Target: PaaX-like C-terminal domain-containing protein, from Nocardioidaceae

Target sequence: MTWNQTHERYRLLNEAEAELRSGVARRLPWSPAHAEAFGTPERLAQALRHRWRIRFQAQLDPTLSQEEYEATFADLLADLAPLMGRIGTHEFREELADASA

Starting nanobody (VHH), numbered sequentially along the chain: DVQLVESGGGLVQPGGSLRLSCAASGFVFRVYAMGWFRQAPGKEREFIGAINKNGDETYYADSEQGRFTISRDNSKNTLYLQMNSLRPEDTAVYYCAKLRPNFLLGTTVADAKYWGQGTLVTVSS

Modelled complex:
């Protein structure tokens, strides 16, 4: 994947997140650019879930105390919550639930 | 509660230097990317630069042209902006921001989750 393709992919993911946070319908945006970058709406949803898995992994530093871990986890969940109606699957919700135990 | 308190602003002559600080509390500072933004009178808030959680990667707006340096000290929960070769057009309120965990390239105002109240920098003879 080229630098320009990577930048465009990130731009499209940011756009999709913004739409899910603010849009009344809370729908994934779907344009020719999205089709070229992701192929299908389900692959865009998969990419958003993957982005969030990476965010949780990166932000939940192994050196955090239990209190710090719980606070950071709660912050990430609150930030993710507006997207869960569209990208939340049973498997994804279970992954997040297991991480909170 | 998230708090970001900028300091170090003031009046400085053209060509001068100023170091801004941002004291962070209410969140685990060392795991978040941070950014600096500014708003000149009558203008929209604009991005200056961002730094990743470890402090080893930075990204600056093209308009900055190498005069500003962002750094952080995770042991003190503090973000810094070193500004050199200041010009009258740098006069603005400067804001630090807690960023969403995004790729630093292409950071915009929309990537900021929380903002400080700002510190005024005036560059004037």
């Amino acid at each position: 994947m080229t630098w320009n393709q990577t930048h465009e992919r990130y731009r499209l993911l940011n756009e999709a997140e913004a739409e899910l946070r603010s849009g009344v319908a809370r729908r994934l945006p779907w344009s020719p650019a999205h089709a070229e970058a992701f192929g299908t709406p389900e692959r865009l949803a998969q990419a958003l879930r993957h982005r969030w898995r990476i965010r949780f992994q990166a932000q939940l530093d192994p050196t955090l105390s239990q209190e710090e871990y719980e606070a950071t986890f709660a912050d990430l969940l609150a930030d993710l919550a507006p997207l869960m109606g569209r990208i939340g699957t049973h498997e994804f919700r279970e992954e997040l639930a297991d991480a909170s135990a | 509660d998230v708090q970001l308190v900028e300091s170090g602003g003031g009046l400085v002559q053209p060509g001068g230097s100023l170091r801004l600080s941002c004291a962070a509390s209410g969140f685990v500072f060392r795991v978040y990317a941070m950014g600096w933004f500014r708003q000149a009178p009558g203008k929209e808030r604009e991005f200056i630069g961002a730094i990743n959680k470890n402090g080893d990667e930075t990204y600056y707006a093209d308009s900055e042209q190498g005069r500003f340096t962002i750094s952080r000290d995770n042991s003190k929960n503090t973000l810094y902006l070193q500004m050199n070769s200041l010009r009258p057009e740098d006069t603005a309120v400067y804001y630090c921001a807690k960023l969403r965990p995004n790729f630093l390239l292409g950071t915009t105002v929309a990537d900021a989750k929380y903002w400080g109240q700002g510190t005024l920098v005036t560059v004037s003879s």

All structures and outcomes described here were predicted by a model, and none was verified by measurement.

With K53D, the binder was expected to bind far less tightly than the starting design, which remained the incumbent. In CDR2, K53 had donated a hydrogen bond to the backbone of target A58. The mutant could not be placed reliably, but aspartate cannot donate that bond and would probably be repelled by the target's nearby D61.

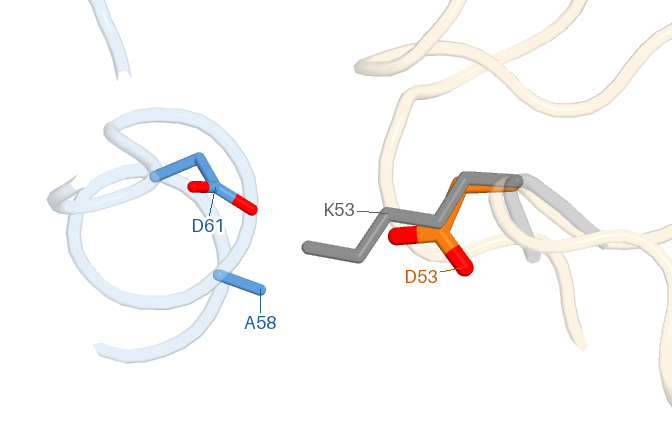
K53D laid onto the earlier pose, with the old side chain in gray, the new one in orange, and target A58 and D61 in blue. Each close-up shows one of several predicted models, with close polar atoms joined by dashes; some don't hold up in repeat predictions, and the text doesn't count them.

Y32F/N102L/F103Y presumably made the binder far inferior to the incumbent, and no dependable complex emerged. Binder Y32 had hydrogen-bonded to target D75 and binder N102 to target R55, while binder F103 had rested against target Y10. The substitutions removed the polar groups behind those bonds and added a hydroxyl to the packing ring, but their separate costs were unknown.

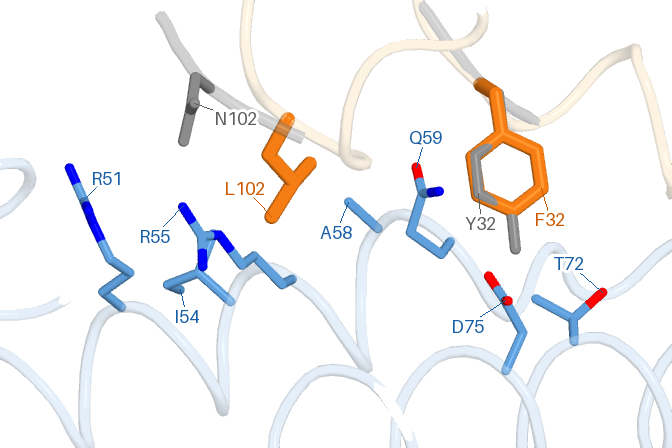
N102L and Y32F laid onto the earlier pose, near target R55, Q59, T72 and D75.

The model said V31T/P101Q/N102W strengthened the interface, and this mutant became the incumbent. In CDR3, P101 had bonded to target R55 through its backbone and lain against R55 and Q59. Glutamine hydrogen-bonded to R55 and also to target Y10. Binder T31 bonded to the backbone of target Q59 but lost valine's packing there, and binder W102 gave up asparagine's bond to target R55 without finding a lasting partner. Binder Y32 and R100 also settled against target T72 and D79, respectively. This comparison could not credit any one substitution.

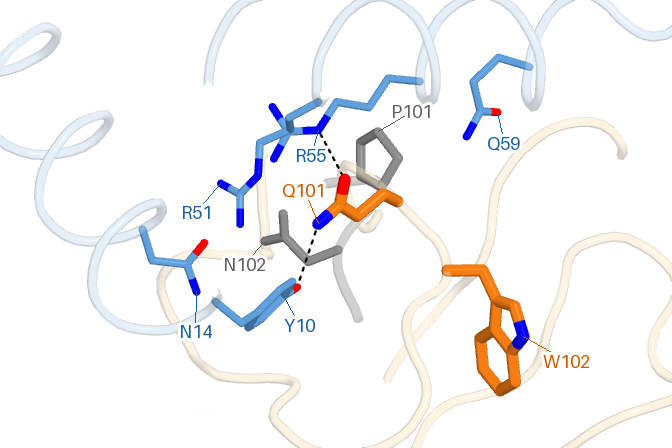
P101Q and N102W with target Y10, R55 and Q59.

Relative to the incumbent, R30G/Y32H/R100K greatly weakened the predicted association, leaving no trustworthy binding geometry. Binder R30 had engaged target T63 and E68, binder Y32 had hydrogen-bonded to target D75, and binder R100 had formed a salt bridge with target D79. Each replacement shortened or removed a side chain that reached an acidic residue, which may explain their joint effect.

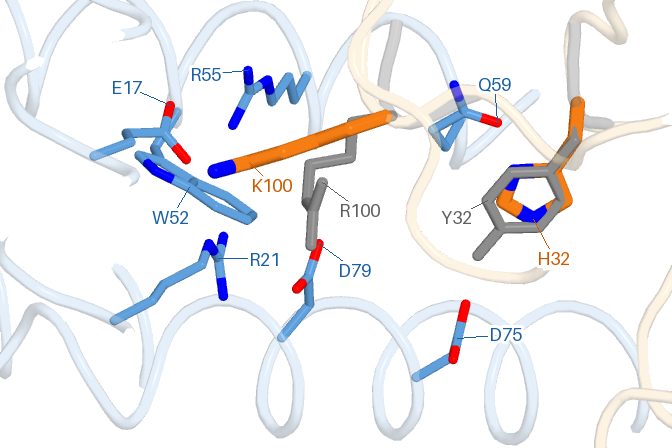
R100K and Y32H laid onto the earlier pose, near target R55, Q59, D75 and D79.

With Q101G, the binder was expected to bind about as tightly, and the incumbent kept its glutamine. Glycine lost the hydrogen bonds to target Y10 and R55 and only grazed R55 and Q59, while binder T108 gained a bond to target N14. Either the glutamine's bonds contributed little overall or a more flexible loop compensated for them.

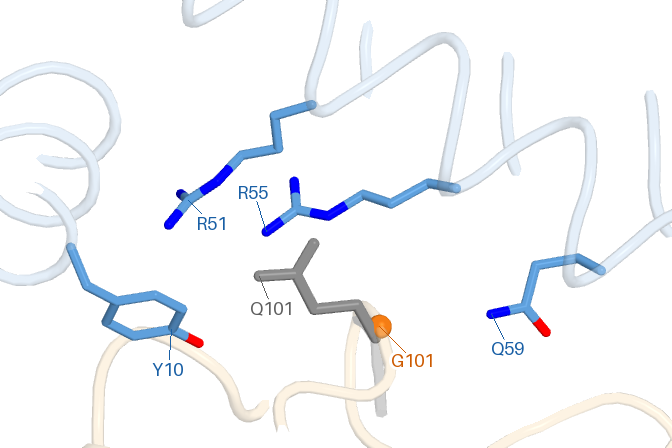
Q101G with target Y10, R55 and Q59.

In terms of binding the target, T31V presumably made the binder superior to the incumbent, and it was carried forward. Threonine had bonded to the backbone of target Q59. The restored valine bonded to Q59 through its own backbone and nestled against it as well. The two side chains are similar in size, so the site seemed to prefer a methyl group to a hydroxyl. Binder Q101 and F103 gained packing with target Y10 and T6, respectively, although binder R30 lost a bond to target T63.

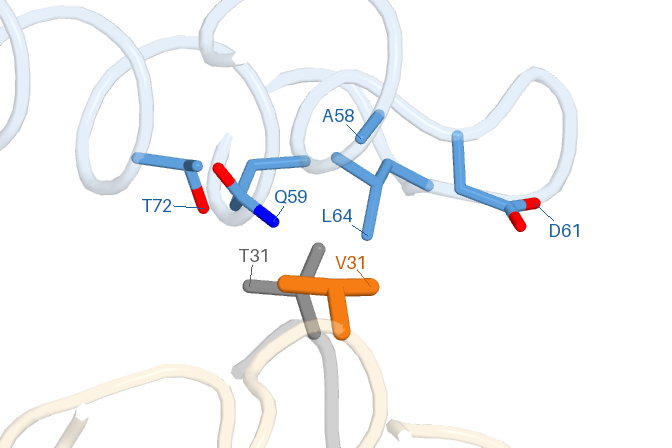
T31V with target Q59, D61 and L64.

According to the model, T108Y weakened the interface, and it was dropped. Binder T108 had only brushed target N14, and tyrosine found no stable contact. Binder Q101 lost its hold on target Y10, and binder F103 left target T6, suggesting that the bulky ring disturbed the rest of CDR3.

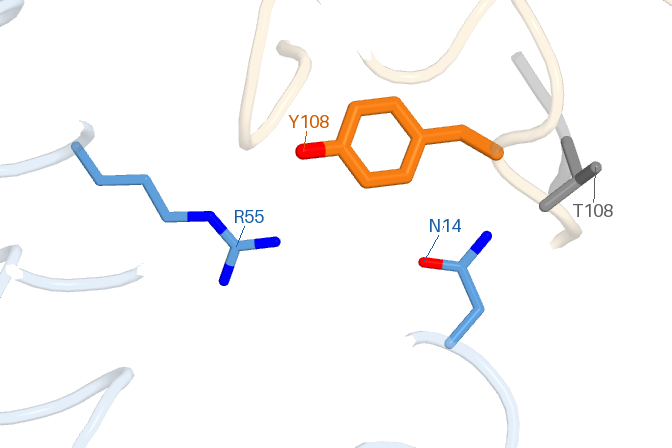
T108Y with target N14 and R55.

Compared with the incumbent, F103W/L105Q/G106W weakened the computed association. Binder W103 retained target Y10 but lost T6. Binder L105 had lain against target W3 and T6 with a backbone bond to H7, whereas glutamine merely skimmed W3. Binder W106 added packing and a hydrogen bond with target H7, which glycine had hardly reached, but binder Q101 lost its bond to target Y10. The contacts gained apparently did not offset those lost.

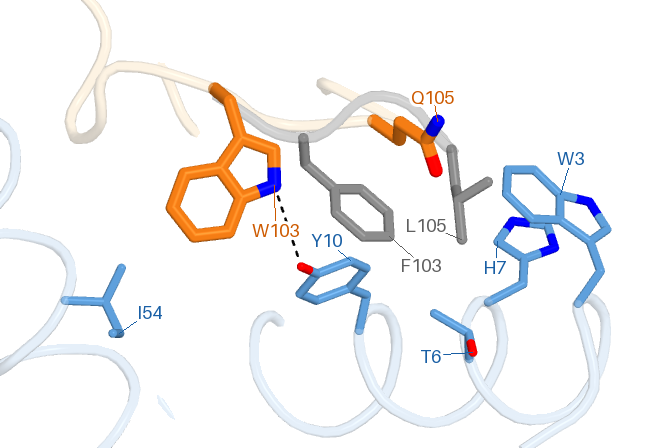
F103W and L105Q with target W3, T6, H7 and Y10.

With R30Y, the binder was predicted to bind less tightly, so arginine stayed. Tyrosine hydrogen-bonded to target T63 and E68 and leaned on L64, but it gave up the salt bridge to E68, and binder F103 lost contact with target T6. Beside this acidic residue, a positive charge was probably worth more than the neutral contacts that replaced it.

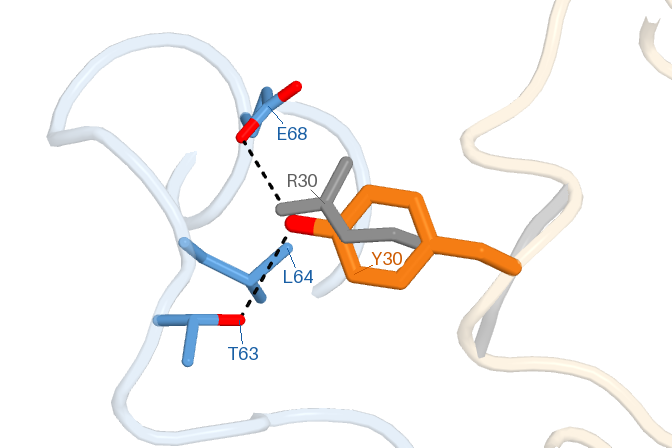
R30Y with target T63, L64 and E68.

V28I presumably left the binder on par with the incumbent, and it was not adopted. Both side chains sat against target E68, and the mutant added a hydrogen bond from binder T108 to target N14. The position seemed to accommodate an extra carbon without benefiting from it.

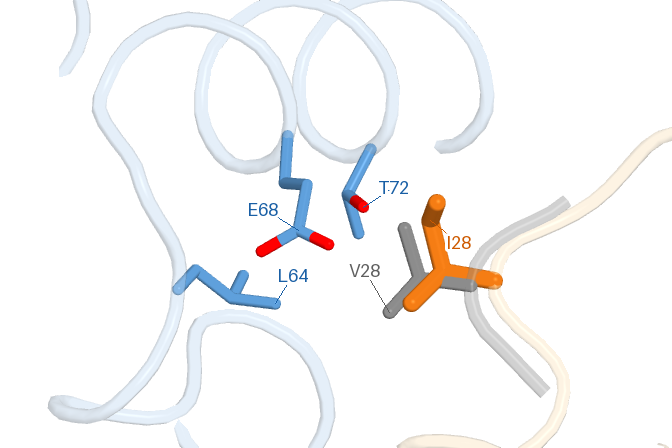
V28I with target L64, E68 and T72.

The model indicated that L105D weakened the interface. Leucine's packing against target W3 and T6 and its backbone bond to H7 disappeared, leaving aspartate in marginal contact with target Y10. Binder L104 moved against that tyrosine as binder Q101 let go of it. A carboxylate is costly to bury against an aromatic surface, which plausibly pushed the loop to rearrange.

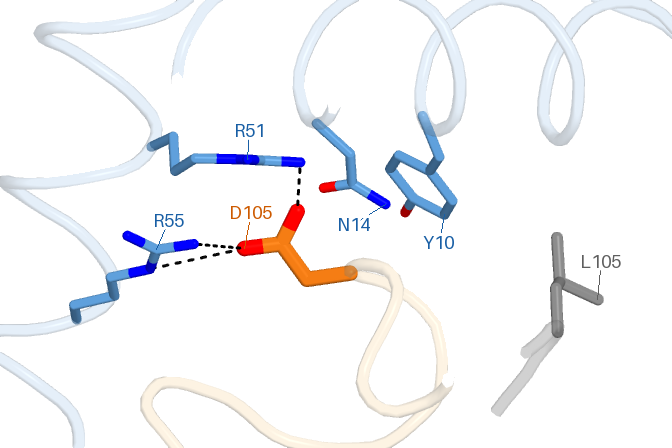
L105D with the old binder laid onto the new pose, near target Y10, N14, R51 and R55.

Relative to the incumbent, V28K/L105N/A110T sharply weakened the modelled association, and the mutant had no well-defined placement. Binder V28 had rested on target E68, binder L105 on target W3 and T6, and binder A110 on target N14. Making these nonpolar side chains polar or charged probably spoiled the fit, though none could be singled out.

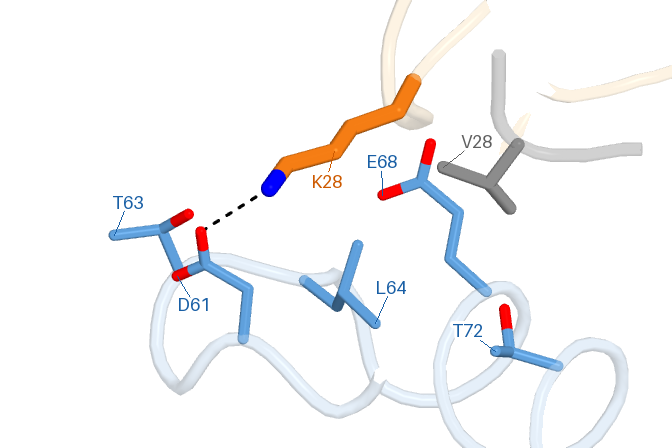
V28K with target L64, E68 and T72.

With K113R, the binder was expected to bind more tightly, and this mutant became the incumbent. Lysine had lain along target D79 and formed a salt bridge with it. Arginine preserved that arrangement and bridged to target D75 too, while binder Y114 gained a hydrogen bond to the same D75. The broad guanidinium group offers donors in several directions, which likely let it span the neighboring aspartates.

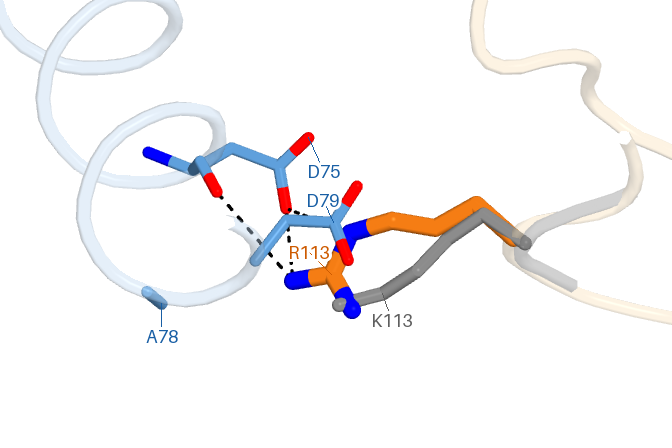
K113R with target D75, A78 and D79.

For binding the target, V28I/K53R/R113K presumably made the binder much inferior to the incumbent. Binder I28 still touched target E68, and binder R53 kept lysine's bond to the backbone of target A58 and its salt bridge with D61. Binder K113 paired with target D75 but lost the bridge to D79, and binder Y114 lost its bond. Undoing K113R probably contributed, but the contacts did not fully explain so large a drop.

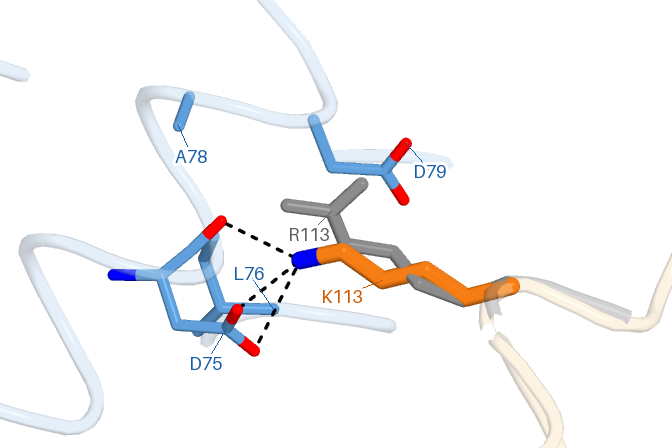
R113K with target D75, L76 and D79.

The model said Q101P/A110E/R113K severely weakened the interface. The binder shifted on the target, with proline contacting target Q59 and L76 where glutamine had held Y10 and R55. Binder E110 lost alanine's contact with target N14, and binder K113 scarcely reached target D79, leaving neither of arginine's salt bridges. Binder V31 and Y32 also lost their packing against target Q59, so the effects of these CDR3 substitutions extended to CDR1.

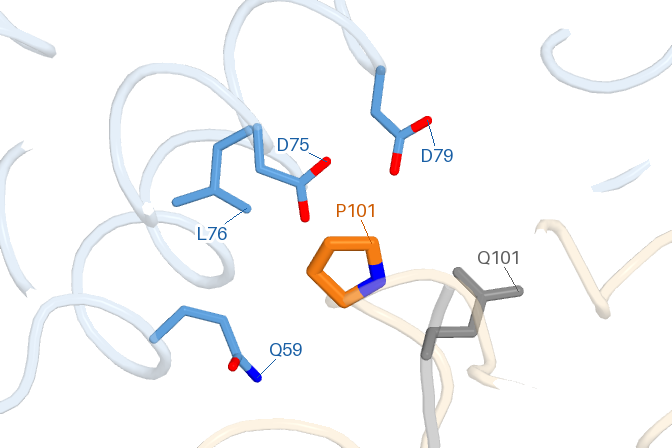
Q101P with the old binder laid onto the new pose, near target Q59, D75, L76 and D79.

On its own, Q101P greatly weakened the predicted association relative to the incumbent. Proline lay against target R55 and L76 but lacked glutamine's hydrogen bonds to Y10 and R55. Binder F103 and D111 lost interactions with target Y10, and binder L105 came off target W3. Since glycine had been tolerated here in an earlier incumbent, proline's rigid backbone was a likelier cause than the missing amide alone.

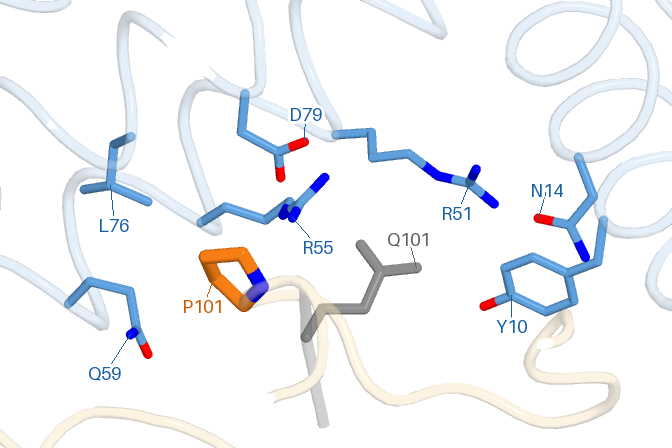
Q101P with target Y10, R55, Q59 and L76.

With L105D, this time in the incumbent carrying R113, the binder was expected to bind less tightly. Aspartate made no persistent contact, whereas leucine had covered target W3 and bonded through its backbone to H7. Binder Q101 and D111 lost their bonds to target Y10, and D111 instead paired with target R55, close to the like charge of target E17. As before, a charge at this position seemed to unsettle the surrounding loop.

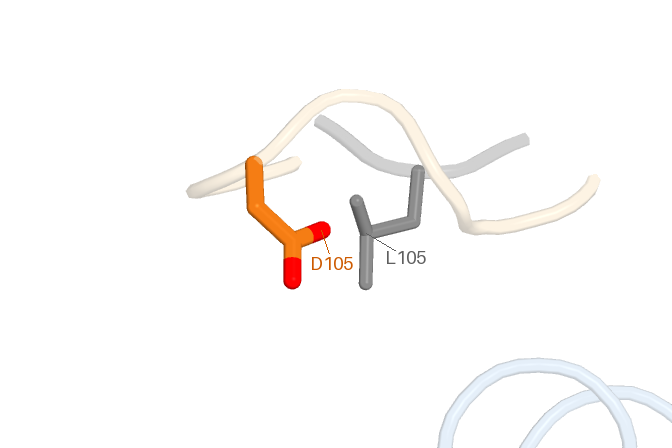
L105D with the old binder laid onto the new pose.

R100S presumably left the binder far inferior to the incumbent. Arginine had stretched along target R55 and D79 and formed a salt bridge with the latter, while serine hardly reached either. Binder F103 and D111 lost contacts with target Y10, and binder L105 moved from target W3 onto that tyrosine. Arginine's reach and charge pairing apparently outweighed any repulsion from the target's nearby R21 and R55.

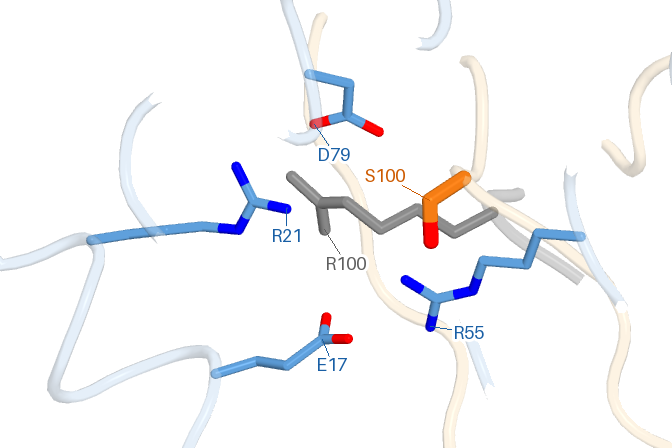
R100S with target R21, R55 and D79.

The best design overall carried P101Q/N102W/K113R. Its interface was modelled with confidence, and it was predicted to bind far better than the starting nanobody.

Final sequence: DVQLVESGGGLVQPGGSLRLSCAASGFVFRVYAMGWFRQAPGKEREFIGAINKNGDETYYADSEQGRFTISRDNSKNTLYLQMNSLRPEDTAVYYCAKLRQWFLLGTTVADARYWGQGTLVTVSS

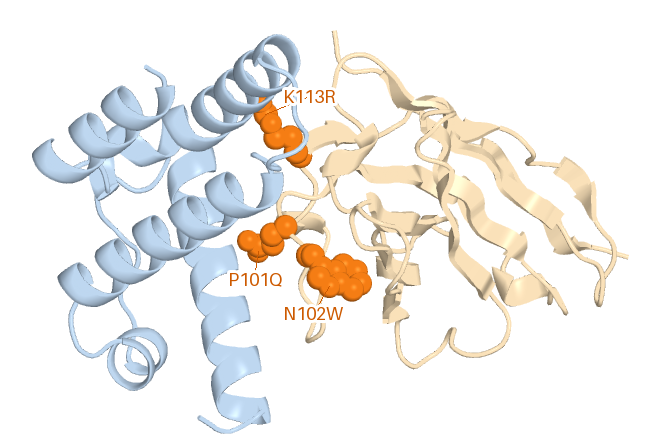
The whole final complex, with the target in pale blue, the binder in pale orange and the side chains of P101Q/N102W/K113R as orange spheres.

The predictions favored long, positively charged binder side chains facing the target's acidic residues: R30 at target E68, K53 at target D61 and the A58 backbone, R100 at target D79, and R113 across target D75 and D79. Arginine was preferred to lysine at 113. Binder K98 also paired with target D75 but was never varied.

They also favored nonpolar packing, with valine at binder position 31 against target Q59 and leucine at 105 against target W3. Binder Q101, F103 and D111 gathered around target Y10, and position 101 accepted glutamine or glycine, whereas proline fared poorly. Binder position 28 took valine or isoleucine, and the contribution of binder W102 was never isolated.

The features to avoid in the binder, by these predictions, were aspartate at 53 or 105, loss of the positive charge at 30 or 100, proline at 101 and a bulky ring at 108. The favored binder matched the target's negative charges while keeping CDR3 seated along target W3, H7 and Y10.